Q: What is the target?

A: It is a sigma factor-like helix-turn-helix DNA-binding protein from Actinoplanes, or possibly one domain of it. The site is a largely helical surface of methionines and aromatic residues, bordered by loops that carry arginines.

Q: Here is the target sequence: MPTRQETRRPPMEQMLRRLPARHREVLVATYFQGRTTGEAARLLGLPPASVKMRLYEAMRELADMRIC

And here is the starting minibinder: SREELRRLLERLSREASRVEEEIDRMRDPEERRRAAEAFLREAARRLSERVGPGSPPMRPVRDIARGPPDFSASIIITIAGYSLEYLARKAAQ

The predicted pose of the binder on its target:
Amino acid sequence: MPTRQETRRPPMEQMLRRLPARHREVLVATYFQGRTTGEAARLLGLPPASVKMRLYEAMRELADMRIC
Amino acid sequence: SREELRRLLERLSREASRVEEEIDRMRDPEERRRAAEAFLREAARRLSERVGPGSPPMRPVRDIARGPPDFSASIIITIAGYSLEYLARKAAQ
């Protein structure tokens, strides 16, 4: 029964590589770099609703990456 | 100092990983959420001793805690852990 590396979240670098670019950029702009969704929307040239939707989708992808 | 902040962020990232493991073993969704919120509240308290409440290291901790009620506590902690790790690397530059 695996009890160590493969049953939890992947290393940050692997996680970033596995995310689609559109999801990665909003995750980095907001949670990693400390911007609000409004600030990230202006930076990325996206509507704020799109940033929020992409963040929700990124969270779902992270959940799938943690499945063991 | 920046080095003290970096070390705190690294410790908090490791603590987030341990909390994630604990939450994964819990069955009650409310217990899981309480554990995640307790960690984020304590992390925010310790960070505020080093930086102001509106500083960049505080935003991920505060914003993540306000996620949807039915969103997985494990994902909340996972994002917190990644954010703390990222901020620690930035503090080292």

How do they fit together?

A: All structures and binding effects here are computed rather than measured, and may be mistaken. The binder's fourth helix lays Ile75, Ile79, Tyr82 and Tyr86 across a patch that includes target Met12, Tyr31, Phe32 and Met59. Its first helix offers acidic side chains to target Arg9 and Arg66, and its third reaches the loop around target Gly34. Each round is compared with the parent, the best design so far.

Q: Does the Y82P variant represent an improvement in binding?

A: No, a predicted regression. Binder Tyr82, in the fourth helix, rests against target Arg9, Met12, Met15 and Phe32 and hydrogen-bonds to the backbone of Pro10. With proline, no reliable binding arrangement emerges. Proline removes the ring and hydroxyl, and probably distorts the helix too.

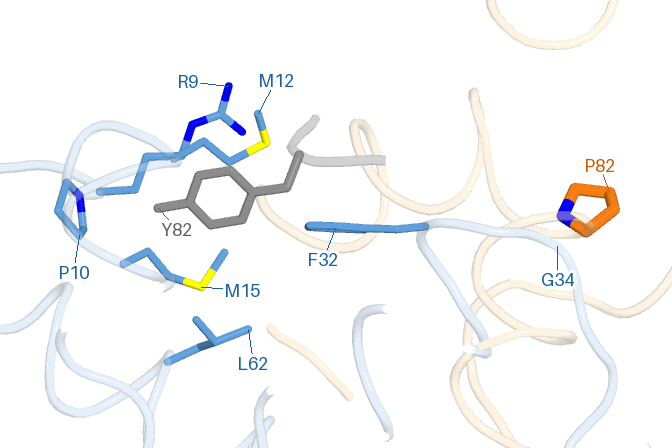
Y82P on the parent's pose, with the old side chain gray, the new one orange, and target residues including Arg9, Pro10, Met12, Met15 and Phe32 blue. Dashes in these pictures mark polar contacts in a single prediction; the text goes by what most predictions agree on, which may be fewer bonds.

Q: Does P56V impair binding?

A: Yes, predicted binding is impaired. Pro56, in the binder's third helix, has no consistent target contact in this parent, yet the valine variant cannot be placed with confidence. The contacts do not explain the loss.

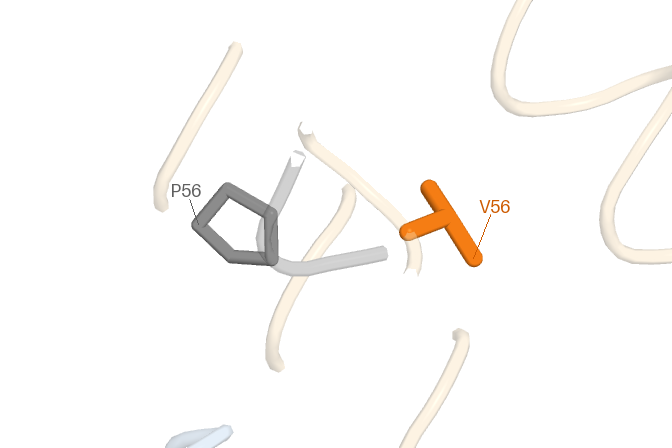
P56V on the parent's pose, with no target residue near enough to draw.

Q: What happens when the binder carries T78L?

A: Binding is expected to deteriorate. Thr78, in the binder's fourth helix, leans on target Arg9, and with leucine the docking becomes uncertain. A larger, wholly nonpolar side chain may fit poorly beside that arginine.

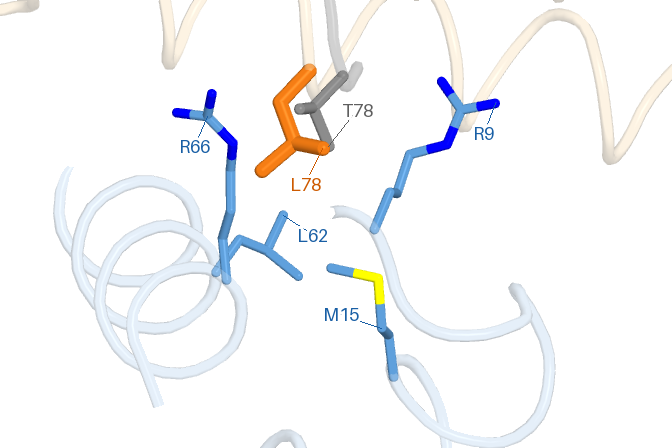
T78L with target Arg9, Met15, Leu62 and Arg66.

Q: Is I77M an improvement?

A: No, predicted binding is neither better nor worse. This fourth-helix position makes no lasting target contact with either side chain. Elsewhere, binder Asp24 gains a salt bridge to target Arg8, while binder Ser83 loses its hydrogen bond to the backbone of target Tyr31. The mutation is not kept.

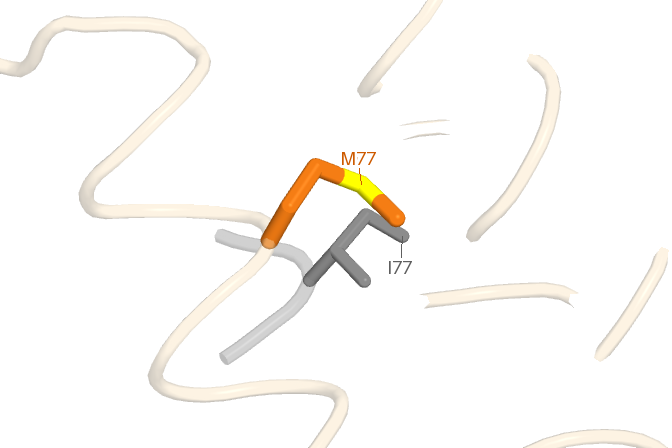
I77M, with no target residue close enough to show.

Q: Does E21K impair binding?

A: Yes, modelled binding suffers. Glu21, in the binder's first helix, has no steady partner on the target, but lysine leaves the complex poorly defined. A positive charge may be unwelcome near the target's arginines, though no lost contact demonstrates this.

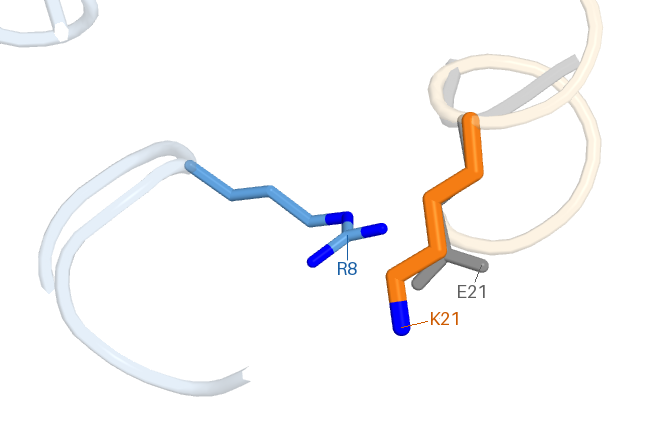
E21K on the parent's pose, with target Arg8.

Q: What happens with R59K and Y86R together?

A: Predicted binding deteriorates. Binder Arg59, in the third helix, hydrogen-bonds to the backbone of target Gly34 and forms a salt bridge with Glu39. Binder Tyr86 covers target Met12 and Phe32. The variant finds no convincing placement. Lysine's shorter reach or a new charge on the nonpolar patch could be responsible.

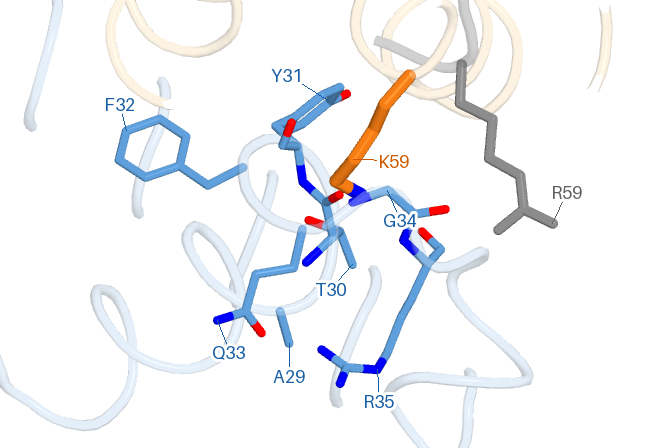
R59K on the parent's pose, with target Ala29 through Arg35.

Q: Does Y86H improve binding?

A: No, it is a computed regression, with no dependable pose. Histidine is smaller and more polar than tyrosine, so it may cover target Met12 and Phe32 less well. A need for a large, mostly nonpolar ring would also fit the arginine variant.

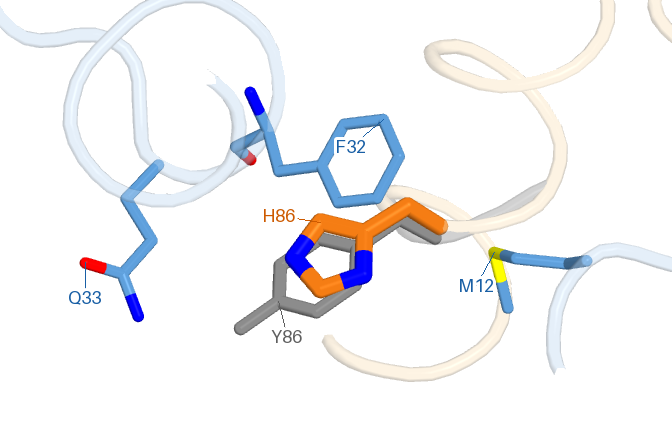
Y86H on the parent's pose, with target Met12, Phe32 and Gln33.

Q: Do D24V and T78S impair binding?

A: Yes, binding is predicted to weaken. Valine cannot keep the salt bridge from binder Asp24, in the first helix, to target Arg66. Serine lacks the methyl group that may help binder Thr78 sit against target Arg9. The variant's position is uncertain, and the effects cannot be separated. The starting design remains the parent.

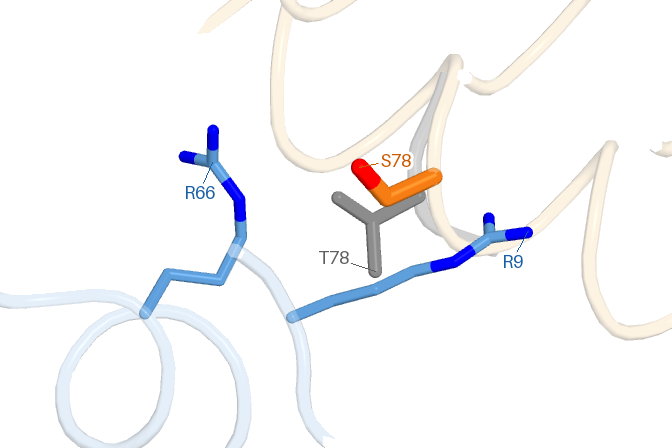
T78S on the parent's pose, with target Arg9 and Arg66.

Q: What happens when the binder carries D63N and I79V?

A: Binding is expected to improve. In the binder's third helix, Asp63 has no stable contact, whereas Asn63 lies against target Gly34 and hydrogen-bonds to the backbone of Gly34 and Arg35. Unlike aspartate, its amide can donate hydrogen bonds, which may suit this loop. Binder Val79 retains target Tyr31 and Met59 but gives up Leu62, and binder Ser13 gains a hydrogen bond to target Arg9. Neither mutation can be credited alone, and both enter the new parent.

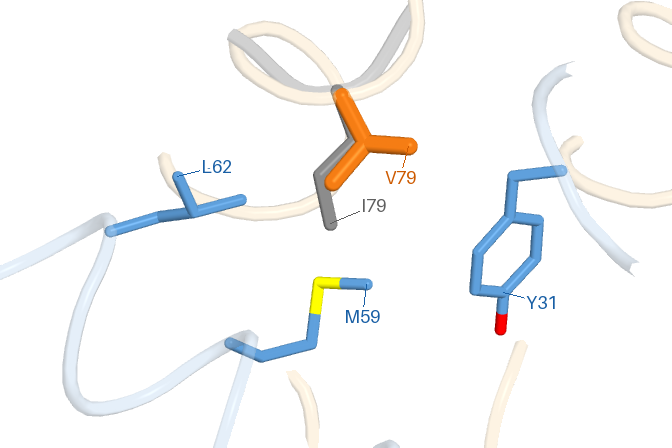
I79V with target Tyr31, Met59 and Leu62.

Q: Does E21K with P60K represent an improvement?

A: No, a large predicted regression. Binder Glu21 only grazes target Arg4 and Thr7, while binder Pro60, in the third helix, sits against target Tyr31 and Gly34. With both lysines, no clear binding mode remains. Lys60 may crowd the loop, but E21K is unfavorable by itself in the starting design, so either could contribute.

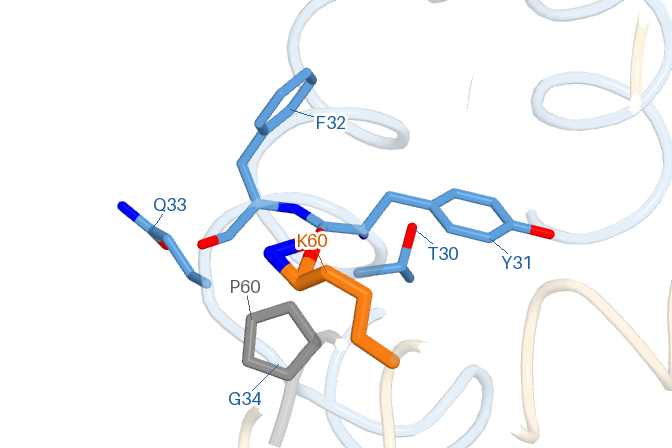
P60K with target Thr30 through Gly34.

Q: Does P60A impair binding?

A: No, it greatly improves predicted binding. Where proline presses on target Tyr31 and Gly34, alanine just brushes them, along with Thr30 and Phe32. Binder Phe71 gains contact with target Arg60, and binder Tyr86 with target Val28, though binder Ser13 loses its hydrogen bond. A small, helix-friendly residue may let the surfaces settle together more comfortably. P60A is carried forward.

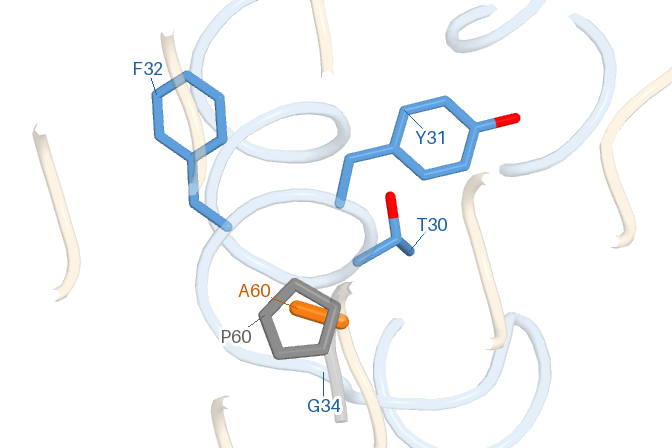
P60A with target Thr30, Tyr31, Phe32 and Gly34.

Q: What happens with R59H and F71Q?

A: Modelled binding deteriorates sharply. Binder His59 still touches target Gly34 but lacks arginine's backbone hydrogen bond and its salt bridge to Glu39. In a binder loop, Gln71 keeps target Tyr56 and Met59 but loses Arg60, and puts a polar amide in place of an aromatic ring. Binder Tyr86 also parts from target Val28. Either mutation could account for the drop.

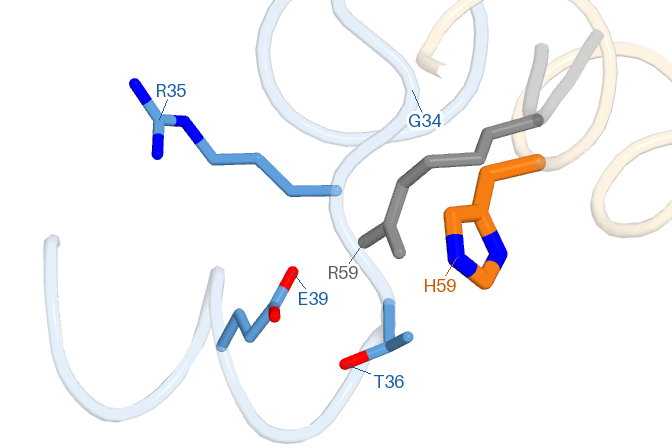
R59H with target Gly34, Arg35, Thr36 and Glu39.

Q: Is P56V an improvement on this parent?

A: Yes, a predicted improvement. Binder Pro56 now skims target Gln33 and Gly34, and valine makes firmer contact with Gln33, although binder Tyr86 loses target Val28. The same mutation is unfavorable in the starting design, so the intervening changes may have brought this position within useful reach. It joins the parent.

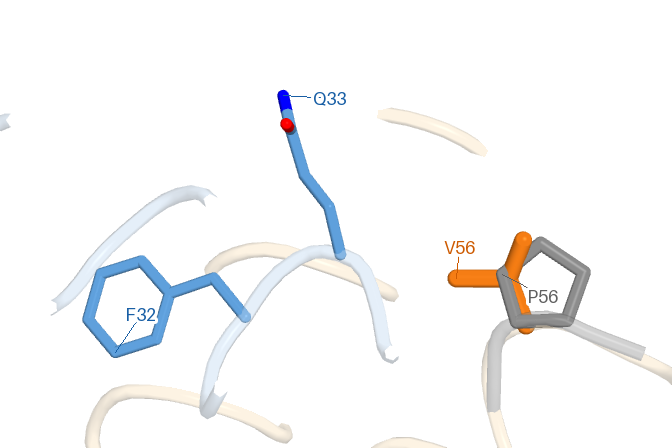
P56V with target Phe32 and Gln33.

Q: Do R7E and R89Q impair binding?

A: No, predicted binding is left intact. Position 7, in the binder's first helix, has no regular target contact either way. In the fourth helix, Arg89 lies on target Met12 and forms a salt bridge with Glu13, whereas Gln89 hydrogen-bonds to Glu13, perhaps compensating. Binder Ile75 loses contact with target Arg66. The parent stays unchanged.

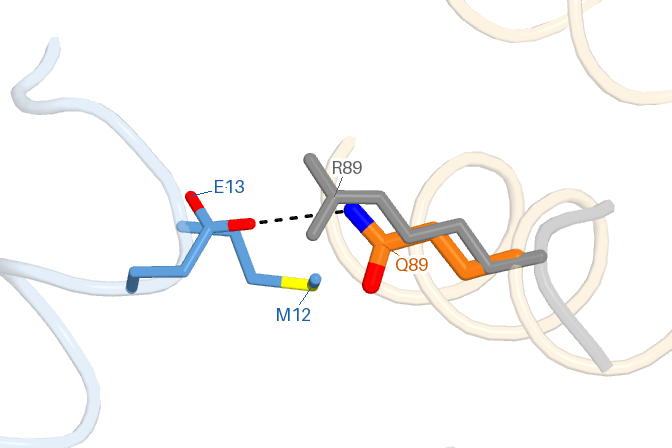
R89Q with target Met12 and Glu13.

Q: What happens when the binder carries M58L?

A: Binding is expected to stay level. Neither side chain at this third-helix position engages the target steadily. Binder Asp24 gains a salt bridge to target Arg8, and binder Asn63 a hydrogen bond to the backbone of target Gly34, without evident benefit. The mutation is not retained.

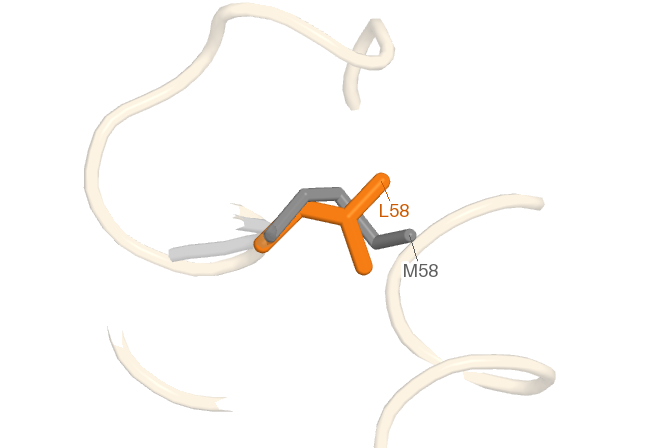
M58L, with no target residue within drawing range.

Q: Does Y82L represent an improvement?

A: No, a predicted regression. Leucine keeps target Met12 and Phe32 and picks up Leu16 and Leu62, but loses Arg9, Met15 and the hydrogen bond to the Pro10 backbone. Binder Tyr86 trades target Met12 for Val28, and binder Ala60 settles against target Phe32. Nonpolar bulk alone apparently cannot replace tyrosine's ring and hydroxyl.

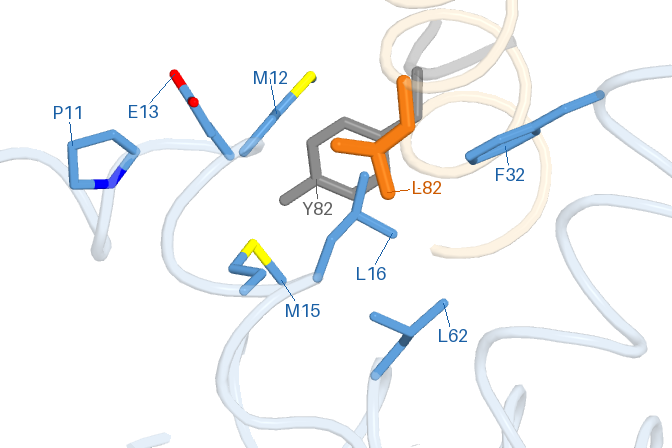
Y82L with target residues including Met12, Met15, Leu16, Phe32 and Leu62.

Q: Does D70S impair binding?

A: Yes, predicted binding is severely impaired. This binder loop position only lightly meets target Tyr56, as either aspartate or serine. Elsewhere, binder Ile75 loses target Arg66, and binder Arg89 loses target Met12. The local contacts do not explain so large a drop, though aspartate might help shape the loop leading into the fourth helix.

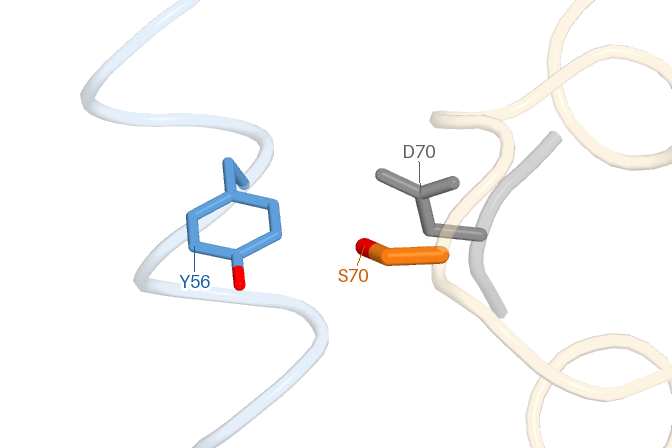
D70S with target Tyr56.

Q: Which design is best overall?

A: The one carrying P56V, P60A, D63N and I79V, which has a confidently modelled interface and is predicted to bind far better than the starting design. Its sequence is: SREELRRLLERLSREASRVEEEIDRMRDPEERRRAAEAFLREAARRLSERVGPGSVPMRAVRNIARGPPDFSASIIITVAGYSLEYLARKAAQ

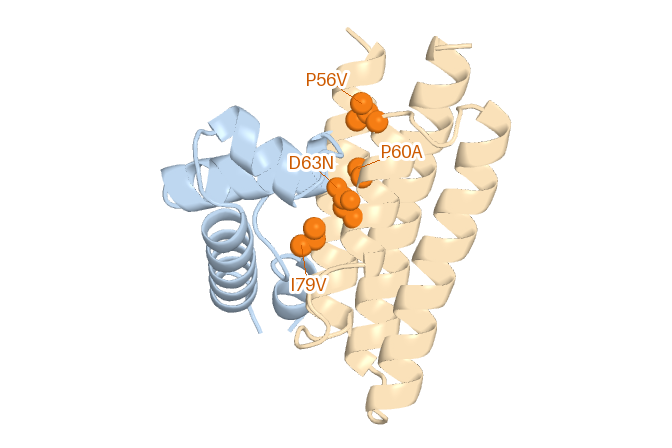
The whole final complex, with the target pale blue, the binder pale orange, and side chains that differ from the start as orange spheres.

Q: What does this target want from a binder?

A: The predictions favor an aromatic and nonpolar core. Binder Tyr82 and Tyr86 cover target Met12 and Phe32, with hydrogen bonds to the Pro10 backbone and Gln33 respectively, while binder Phe71, Ile75 and Val79 gather around target Met59.

Along target Thr30 to Arg35, they favor a small alanine at binder position 60, with Arg59 and Asn63 bonding to the target backbone, although Asn63 is only assessed together with Val79. Valine at binder position 56 helps in that setting. At the rim, binder Glu20 and Asp24 pair with target arginines, Thr78 meets target Arg9, and position 89 seems to accept arginine or glutamine opposite target Glu13.

The predictions argue against replacing binder Tyr82, Tyr86, Thr78 or Asp70, and against lysine at position 21. Less directly, from paired mutations, they discourage lysine at position 60 and the loss of Asp24, Arg59 or Phe71.